# Fitting an antibody Fv to a ChsH2 OB-fold protein

A surface that mixes charged and nonpolar groups poses a double problem: a binder must cover the nonpolar patches while replacing the hydrogen bonds to water that polar groups give up. The site on this bacterial ChsH2 C-terminal OB-fold domain-containing protein combined an acidic loop with strands bearing both charged and hydrophobic side chains.

Target sequence: MSQVPVAEGLFTWPSDDPALLAGRGSDGSLVFPFREHRLIGGVRERLEQVELPRRGTLWTFTTQLFRPTSPPYAGDDTPETFQGFTVGYVELPGALRVEARLTEPDPAKLQIGQEMELRIVPLGKDKDGNQTMIYAFAPVDREASA

Starting Fv: VH: QVQLVQSGAEVKKPGASVKVSCKASGYIADDAIIHWVRQAPGQGLEYMGWIFRNFDTKNYAQKFQGRVTMTRDTSISTVYMEVRRLRSDDTAVYYCATRVYYDYVWGQGTLVTVSS VL: DIVMTQSPSSLSASVGDRVTITCRASQNIGTKLHWYQHEPGKAPKLLIYAASNLHGGVTSRFSGSGSGTDFTLTISTLQPEDFATYYCLQYKSVQLTFGGGTKVDIK

The predicted pose of the binder on its target:
Amino acid sequence: MSQVPVAEGLFTWPSDDPALLAGRGSDGSLVFPFREHRLIGGVRERLEQVELPRRGTLWTFTTQLFRPTSPPYAGDDTPETFQGFTVGYVELPGALRVEARLTEPDPAKLQIGQEMELRIVPLGKDKDGNQTMIYAFAPVDREASA
Amino acid sequence: QVQLVQSGAEVKKPGASVKVSCKASGYIADDAIIHWVRQAPGQGLEYMGWIFRNFDTKNYAQKFQGRVTMTRDTSISTVYMEVRRLRSDDTAVYYCATRVYYDYVWGQGTLVTVSS
Amino acid sequence: DIVMTQSPSSLSASVGDRVTITCRASQNIGTKLHWYQHEPGKAPKLLIYAASNLHGGVTSRFSGSGSGTDFTLTISTLQPEDFATYYCLQYKSVQLTFGGGTKVDIK
């Protein structure tokens, strides 16, 4: 089974130091995901592709306890096997907030303001049977349970 | 605290194969990559390739294409690196390594000696 | 592959000398470069991470500079324990590559 990004250009892949890819405008502002251009007042501006820092802070979070019945949910589970997950906004340096799954599924173990680090995790499968990979954020101090 | 523990030293004849194991203890991220590096006597550090700890994707350095196979057993947190058709110039200490934050944690090394 | 060209391959120096070692990358790697000290039969020891940051517990005699393609490791005042082999490592690519090493020998 091959692993492929859910979409090209979202993050560096493959990498043991993965980073999200954003566009930086001439005013220093950041846009995620990266795109080559943006419109400001009807004027097209070319964006510089940049890697975002891997760490940020948890700005807010919520839970998804019921299996979504429609796109864009593409997990390879069934209503009977679905496990809830957490979603949050992680604020990265430069005041950019990125919505992502969080690797900690228990909201009681999450704290607004805690340090988070980028991870690349399985999402589902594409039409060719490849395992799709997506970005998520993990608490920095997490250890494996015994 | 992450540790990588490798299998013990081996002595092989030319033409044989060797399979070195690298077992991780402590927490390693699900998307961690295990790298393999060797050092022959009197030589520099030489990169061999990498494998994901939890995924099938892997890559071998060009010099080792066709002679090296990397595999994994996720159930015991172990990756393997096999070198086939051994030659005397494959005598080296073989290391596995993985990235933890900004640093690379290294295994203790496995001496493989190829002699007739 | 990103090729790392390290120089010199060896040098002889005395205790107290200032030592400078360089690495050049075949393409822009930003600051994604580490410097290691290595003794044969042991795991490499990290000295400088991300081109210029001193790793915790490493003596301040070591410093790193550079970005893009040209990088320098400096030992300000060589000590007896500094006679070793030094490697740069680039991690811009997942396929890690090392410089050829610089052996620092006693004069």

All structures and outcomes here were model predictions, and experiments might tell a different story. Residues are numbered sequentially along each chain; binder residues carry the label VH or VL, and unlabelled residues belong to the target. Each trial was compared with the baseline, the best design up to that point.

## Trial 1: VH I33H, F55Y and R99H

In the starting design, VH Ile33 touched Ser15, and VH Phe55 lay against Gln3, Pro122 and Met133. VH Arg99 contacted Asp16 and formed a salt bridge with Asp17. Replacing them with histidine, tyrosine and histidine was predicted to be severely damaging, and no reliable binding pose emerged. Added polarity at nonpolar contacts or the loss of charge could have contributed, but the effects could not be separated.

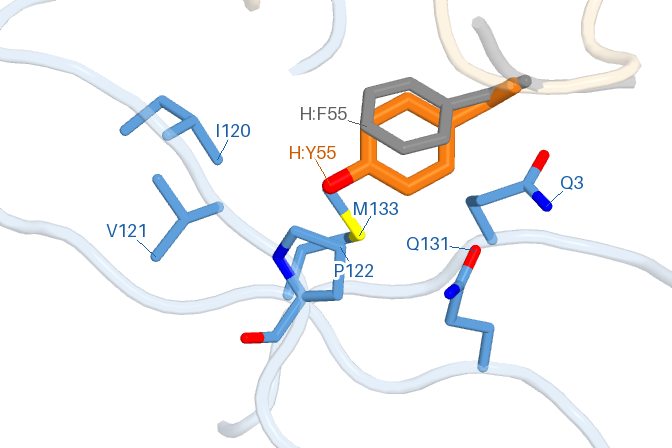
VH F55Y, overlaid on the baseline pose near Gln3, Pro122 and Met133, with the old side chain gray, the new one orange and target residues blue. The close-ups each come from a single predicted structure, whose polar contacts are dashed; some don't hold up in repeat predictions, and the text doesn't count them.

## Trial 2: VH D56E

VH Asp56, in CDR-H2, hydrogen-bonded to Gln3 through its backbone. Lengthening it to glutamate was predicted to be tolerated, with no clear gain, so the baseline stood. The hydrogen bond persisted, as might be expected of a main-chain contact when the side chain keeps its charge.

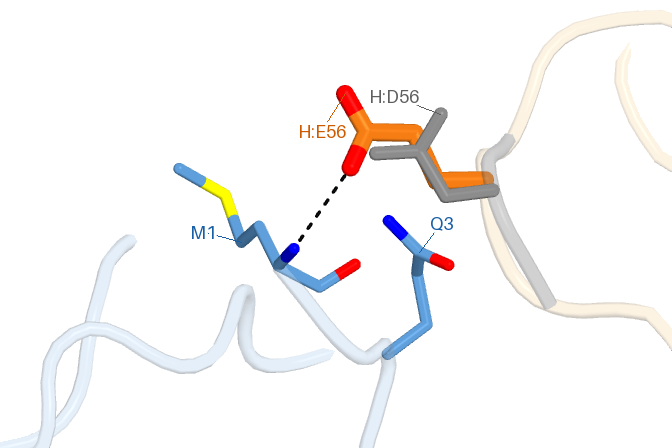
VH D56E beside Met1 and Gln3.

## Trial 3: VH D31M

VH Asp31, in CDR-H1, formed a hydrogen bond to the backbone of Ile120. With methionine there, the Fv was far less likely to bind, by the model, and had no dependable placement. A thioether is a poor hydrogen-bond partner, so the substitution probably removed an anchor on the target strand.

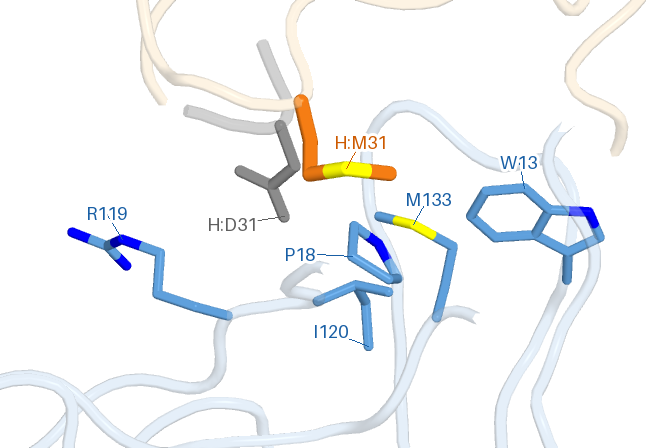
VH D31M among Trp13, Arg119 and Ile120.

## Trial 4: VH Y104F

VH Tyr104, in CDR-H3, rested against Asp16 and hydrogen-bonded to it. Phenylalanine keeps the ring and omits the hydroxyl. This variant was expected to be a much weaker binder, and its pose was uncertain. The likely cause was the missing hydroxyl, since a carboxylate shielded from water needs hydrogen-bond donors.

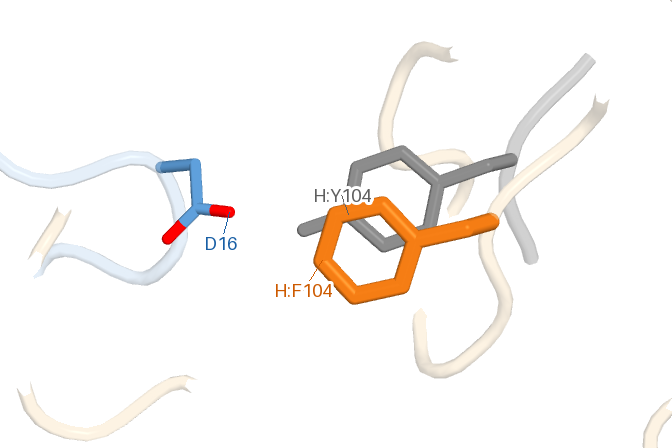
VH Y104F next to Asp16.

## Trial 5: VH R99N

Asparagine replaced VH Arg99, the CDR-H3 residue that touched Asp16 and paired with Asp17. By the model, binding was about as likely as before, and the baseline was retained. VH Asn99 still touched Asp16 but no longer reached Asp17. The salt bridge was apparently dispensable, perhaps because its attraction barely repaid the cost of stripping water from the charges.

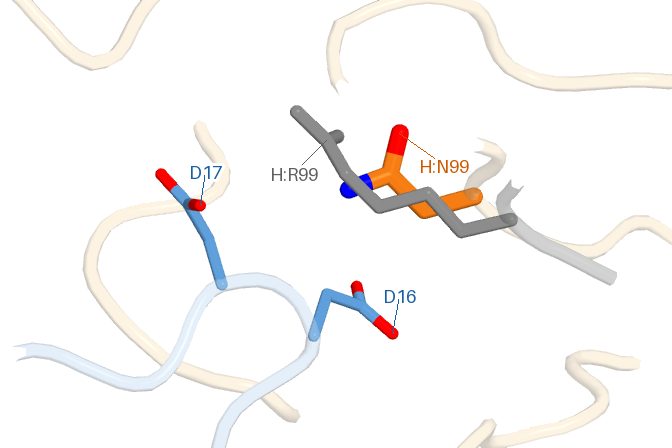
VH R99N with Asp16 and Asp17.

## Trial 6: VH Y27F, VH H35V and VL K32R

VH Tyr27 had no consistent target contact, VH His35 hydrogen-bonded to Asp16, and VL Lys32 formed a salt bridge with Glu51. Together, the substitutions were predicted to be highly damaging, leaving no trustworthy complex. Valine could not replace the hydrogen bond to Asp16, which made VH H35V a plausible suspect, although it was never tested alone.

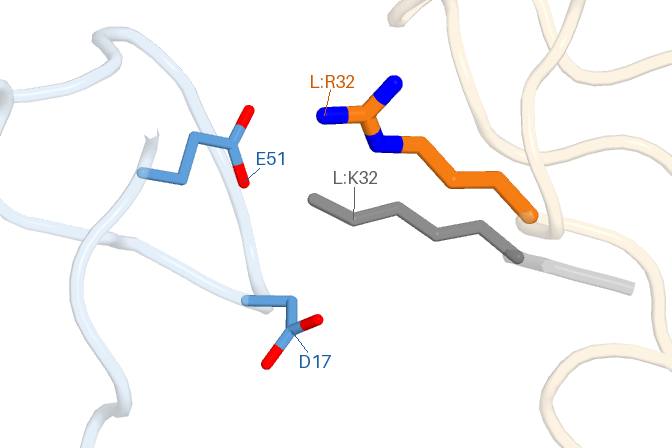
VL K32R, overlaid on the baseline pose near Asp17 and Glu51.

## Trial 7: VH D56M

Methionine was placed at VH position 56, where aspartate had met Gln3 through its backbone. The model made this Fv much less likely to bind and could not position it with confidence. The contacts did not explain this, since methionine offers the same backbone groups. Given the tolerance of glutamate, an acidic or water-friendly side chain may have mattered here.

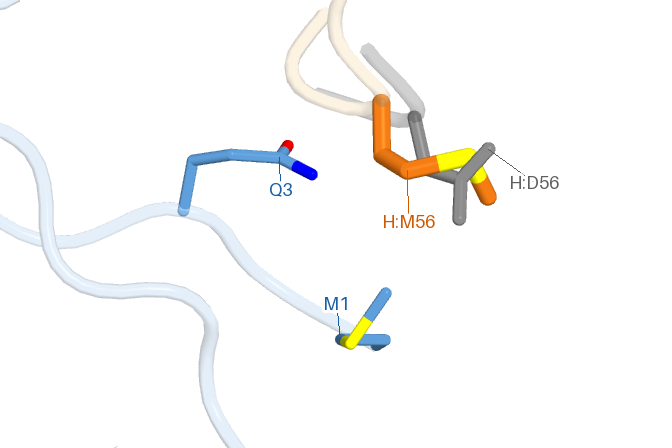
VH D56M beside Met1 and Gln3.

## Trial 8: VH F52W

The ring of VH Phe52, in CDR-H2, sat against Trp13 and Pro14. Enlarging it to tryptophan gave what was expected to be a far weaker binder, without a well-defined pose. Aromatic rings generally pair well with tryptophan and proline, so the larger indole probably did not fit the available space.

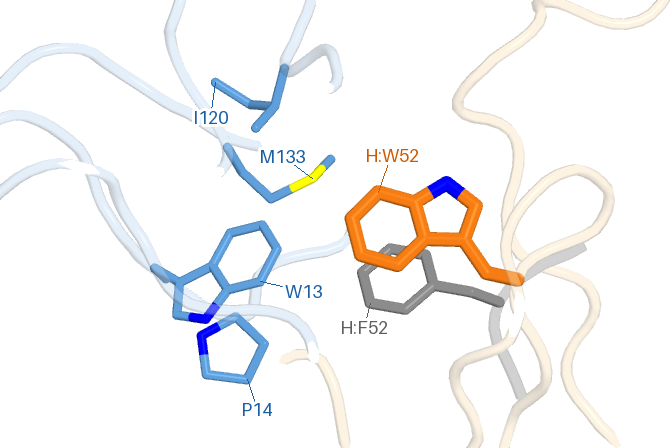
VH F52W near Trp13, Pro14, Ile120 and Met133.

## Trial 9: VH I33T

VH Ile33, which touched Ser15, became threonine, also branched at the β-carbon but smaller and polar. The predicted effect was very damaging, and the docking became unreliable. Even beside a polar loop, this position seemed to need the nonpolar bulk of isoleucine, whether to cover the target or to support neighbouring binder residues.

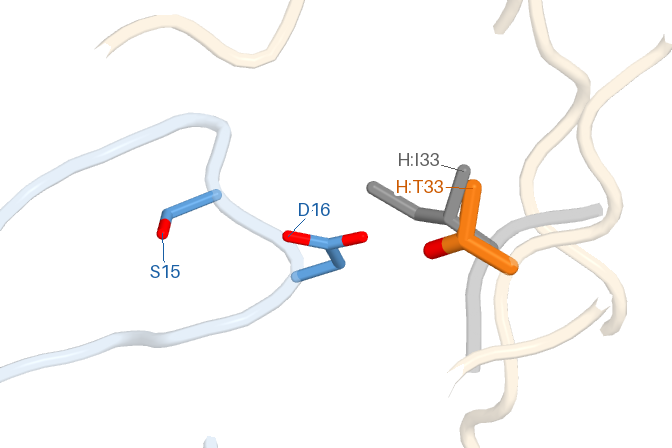
VH I33T, overlaid on the baseline pose by Ser15 and Asp16.

## Trial 10: VH R99G

Glycine removed the side chain that VH Arg99 had presented to Asp16 and Asp17. Binding became far less likely, by the model, and no convincing pose remained. Because asparagine had been tolerated, lost charge alone was a poor explanation. More probably, glycine left a gap beside Asp16 or made CDR-H3 too flexible.

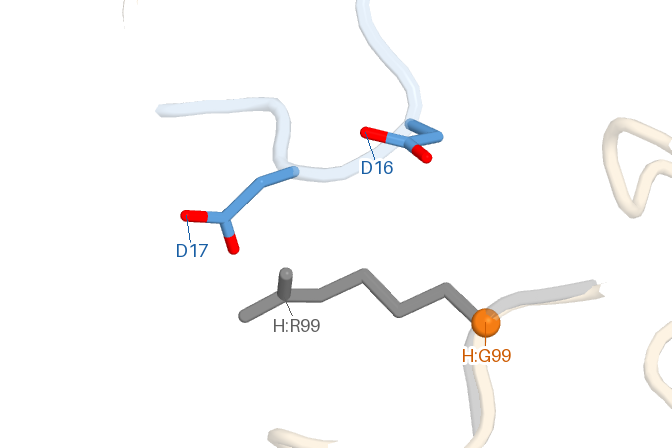
VH R99G with Asp16 and Asp17.

## Trial 11: VH A29P, D56E and Y101R

VH Ala29 touched Arg119, VH Asp56 made its backbone bond to Gln3, and VH Tyr101 lay against Arg55. The combination of proline, glutamate and arginine was predicted to be advantageous, and all three were carried into a new baseline.

VH Pro29 and VH Glu56 kept the earlier contacts, while VH Asp31 gained a salt bridge with Arg119. VH Arg101 touched Ala146 but also brought its positive charge close to Arg55, normally an unfavorable arrangement. Proline restricts the backbone and may have steadied CDR-H1, but this trial could not apportion the credit.

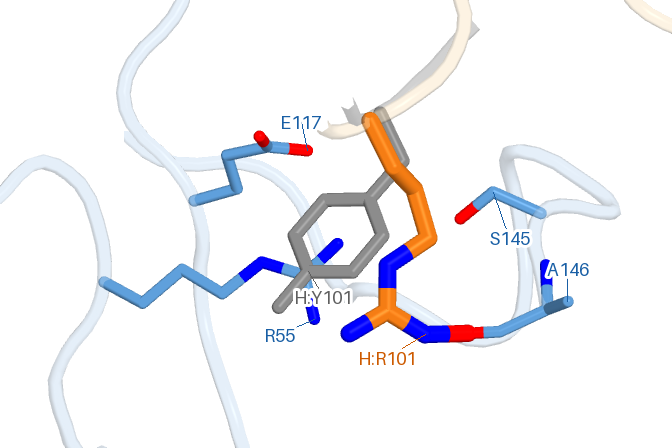
VH Y101R among Arg55, Glu117 and Ala146.

## Trial 12: VL Y91T

VL Tyr91, in CDR-L3, made no lasting contact with the target. With threonine in its place, the Fv was expected to be a stronger binder, and it became the baseline. VL Thr91 also stayed clear of the target, but VH Ile33 shifted its contact from Ser15 to Asp16, and VH Arg99 gained a salt bridge with Asp16. The benefit therefore seemed indirect: removing a bulky ring may have let the VH side chains settle around the acidic loop.

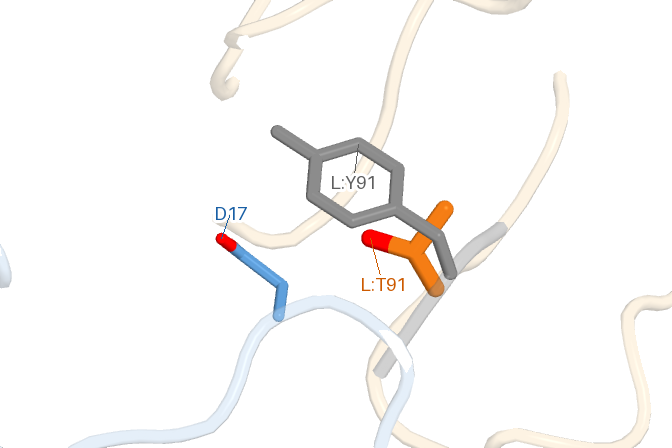
VL Y91T in the vicinity of Asp17.

## Trial 13: VH Y27H, D31L and R101L

In this baseline, VH Tyr27 touched Glu143, VH Asp31 engaged Arg119 and the Ile120 backbone, and VH Arg101 lay against Arg55. The three substitutions were jointly predicted to be severely damaging, with no credible pose, even though leucine removed the like charge near Arg55. Loss of the VH Asp31 carboxylate was a likely contributor, in keeping with trial 3, but the other substitutions might also have mattered.

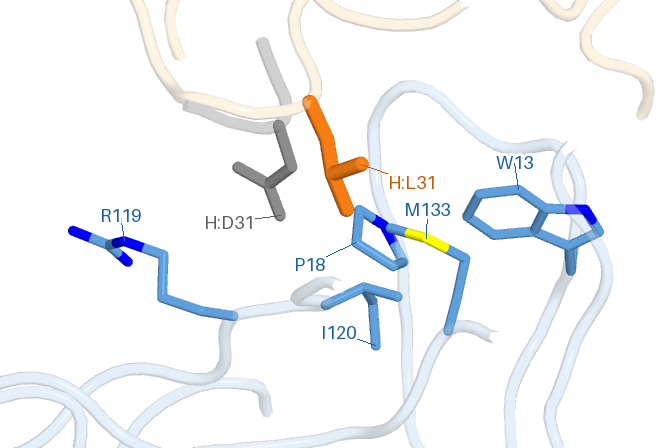
VH D31L among Trp13, Arg119 and Ile120.

## Trial 14: VH P29A

VH Pro29, which rested on Arg119, was returned to alanine. The resulting Fv was expected to be a weaker binder, so proline stayed. Alanine still touched Arg119, but VH Tyr27 lost its contact with Glu143. This reversion isolated a contribution from proline, probably through holding CDR-H1 in a suitable shape.

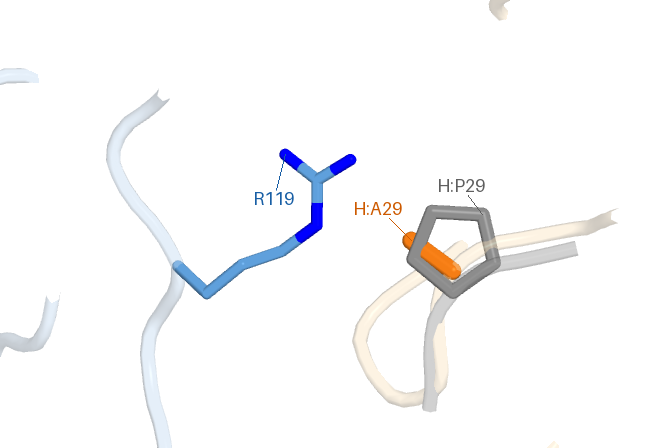
VH P29A next to Arg119.

## Trial 15: VH D31H, F55I and Y104L

VH Asp31 held Arg119 and the Ile120 backbone, VH Phe55 covered Gln3, Pro122 and Met133, and VH Tyr104 hydrogen-bonded to Asp16. Substituting all three left the Fv far less likely to bind, by the model, and its placement unresolved. The variant lacked both the carboxylate and the hydroxyl implicated in trials 3 and 4, so nothing could be concluded about isoleucine at VH position 55.

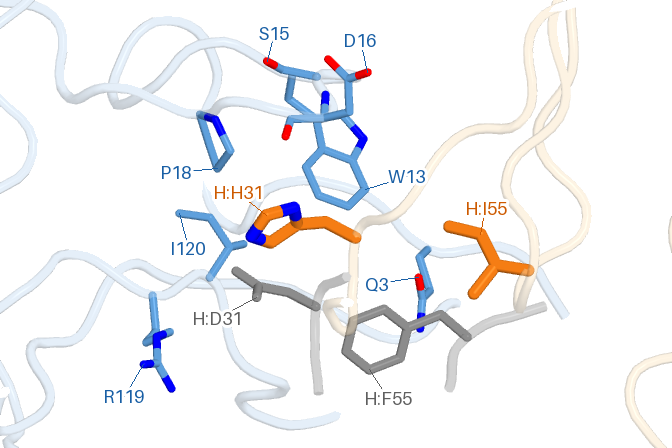
VH D31H and F55I, with Gln3, Trp13, Arg119 and Ile120.

## The resulting design

The best design was that of trial 12, carrying VH A29P, D56E and Y101R with VL Y91T. It had a confidently modelled interface and was expected to be a much stronger binder than the starting Fv.

Final Fv: VH: QVQLVQSGAEVKKPGASVKVSCKASGYIPDDAIIHWVRQAPGQGLEYMGWIFRNFETKNYAQKFQGRVTMTRDTSISTVYMEVRRLRSDDTAVYYCATRVRYDYVWGQGTLVTVSS VL: DIVMTQSPSSLSASVGDRVTITCRASQNIGTKLHWYQHEPGKAPKLLIYAASNLHGGVTSRFSGSGSGTDFTLTISTLQPEDFATYYCLQTKSVQLTFGGGTKVDIK

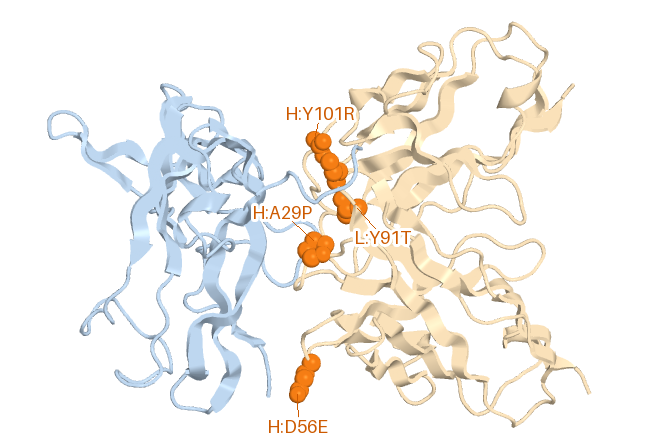
The whole final complex, with the target pale blue, the binder pale orange and side chains that differ from the start as orange spheres.

## What this target wants from a binder

The predictions favored a close fit around the loop from Trp13 to Asp17. Asp16 called for hydrogen-bond partners, notably the VH Tyr104 hydroxyl, with VH His35 alongside. VH position 33 suited nonpolar isoleucine, and VH position 52 suited a ring the size of phenylalanine against Trp13. VH position 99 needed a side chain, though neutral asparagine served about as well as arginine in the starting design.

On the strands, the predictions favored aspartate at VH position 31, facing Arg119 and the Ile120 backbone, supported by proline at VH position 29. Near Gln3, VH position 56 accepted either acidic residue. Just outside the interface, threonine was preferred to tyrosine at VL position 91.

VH Trp50 and VL Val94 on Pro14, VH Thr57 on Gln3, VH Phe55 on Pro122 and Met133, and VL Lys32 on Glu51 completed the main modelled contacts, although none was varied alone. Nor was a benefit of VH Arg101 established.

The substitutions to avoid, according to the model, were those that stripped the hydroxyl from VH Tyr104, put methionine in place of the acids at VH positions 31 or 56, enlarged VH Phe52, made VH Ile33 smaller and polar, or reduced VH position 99 to glycine.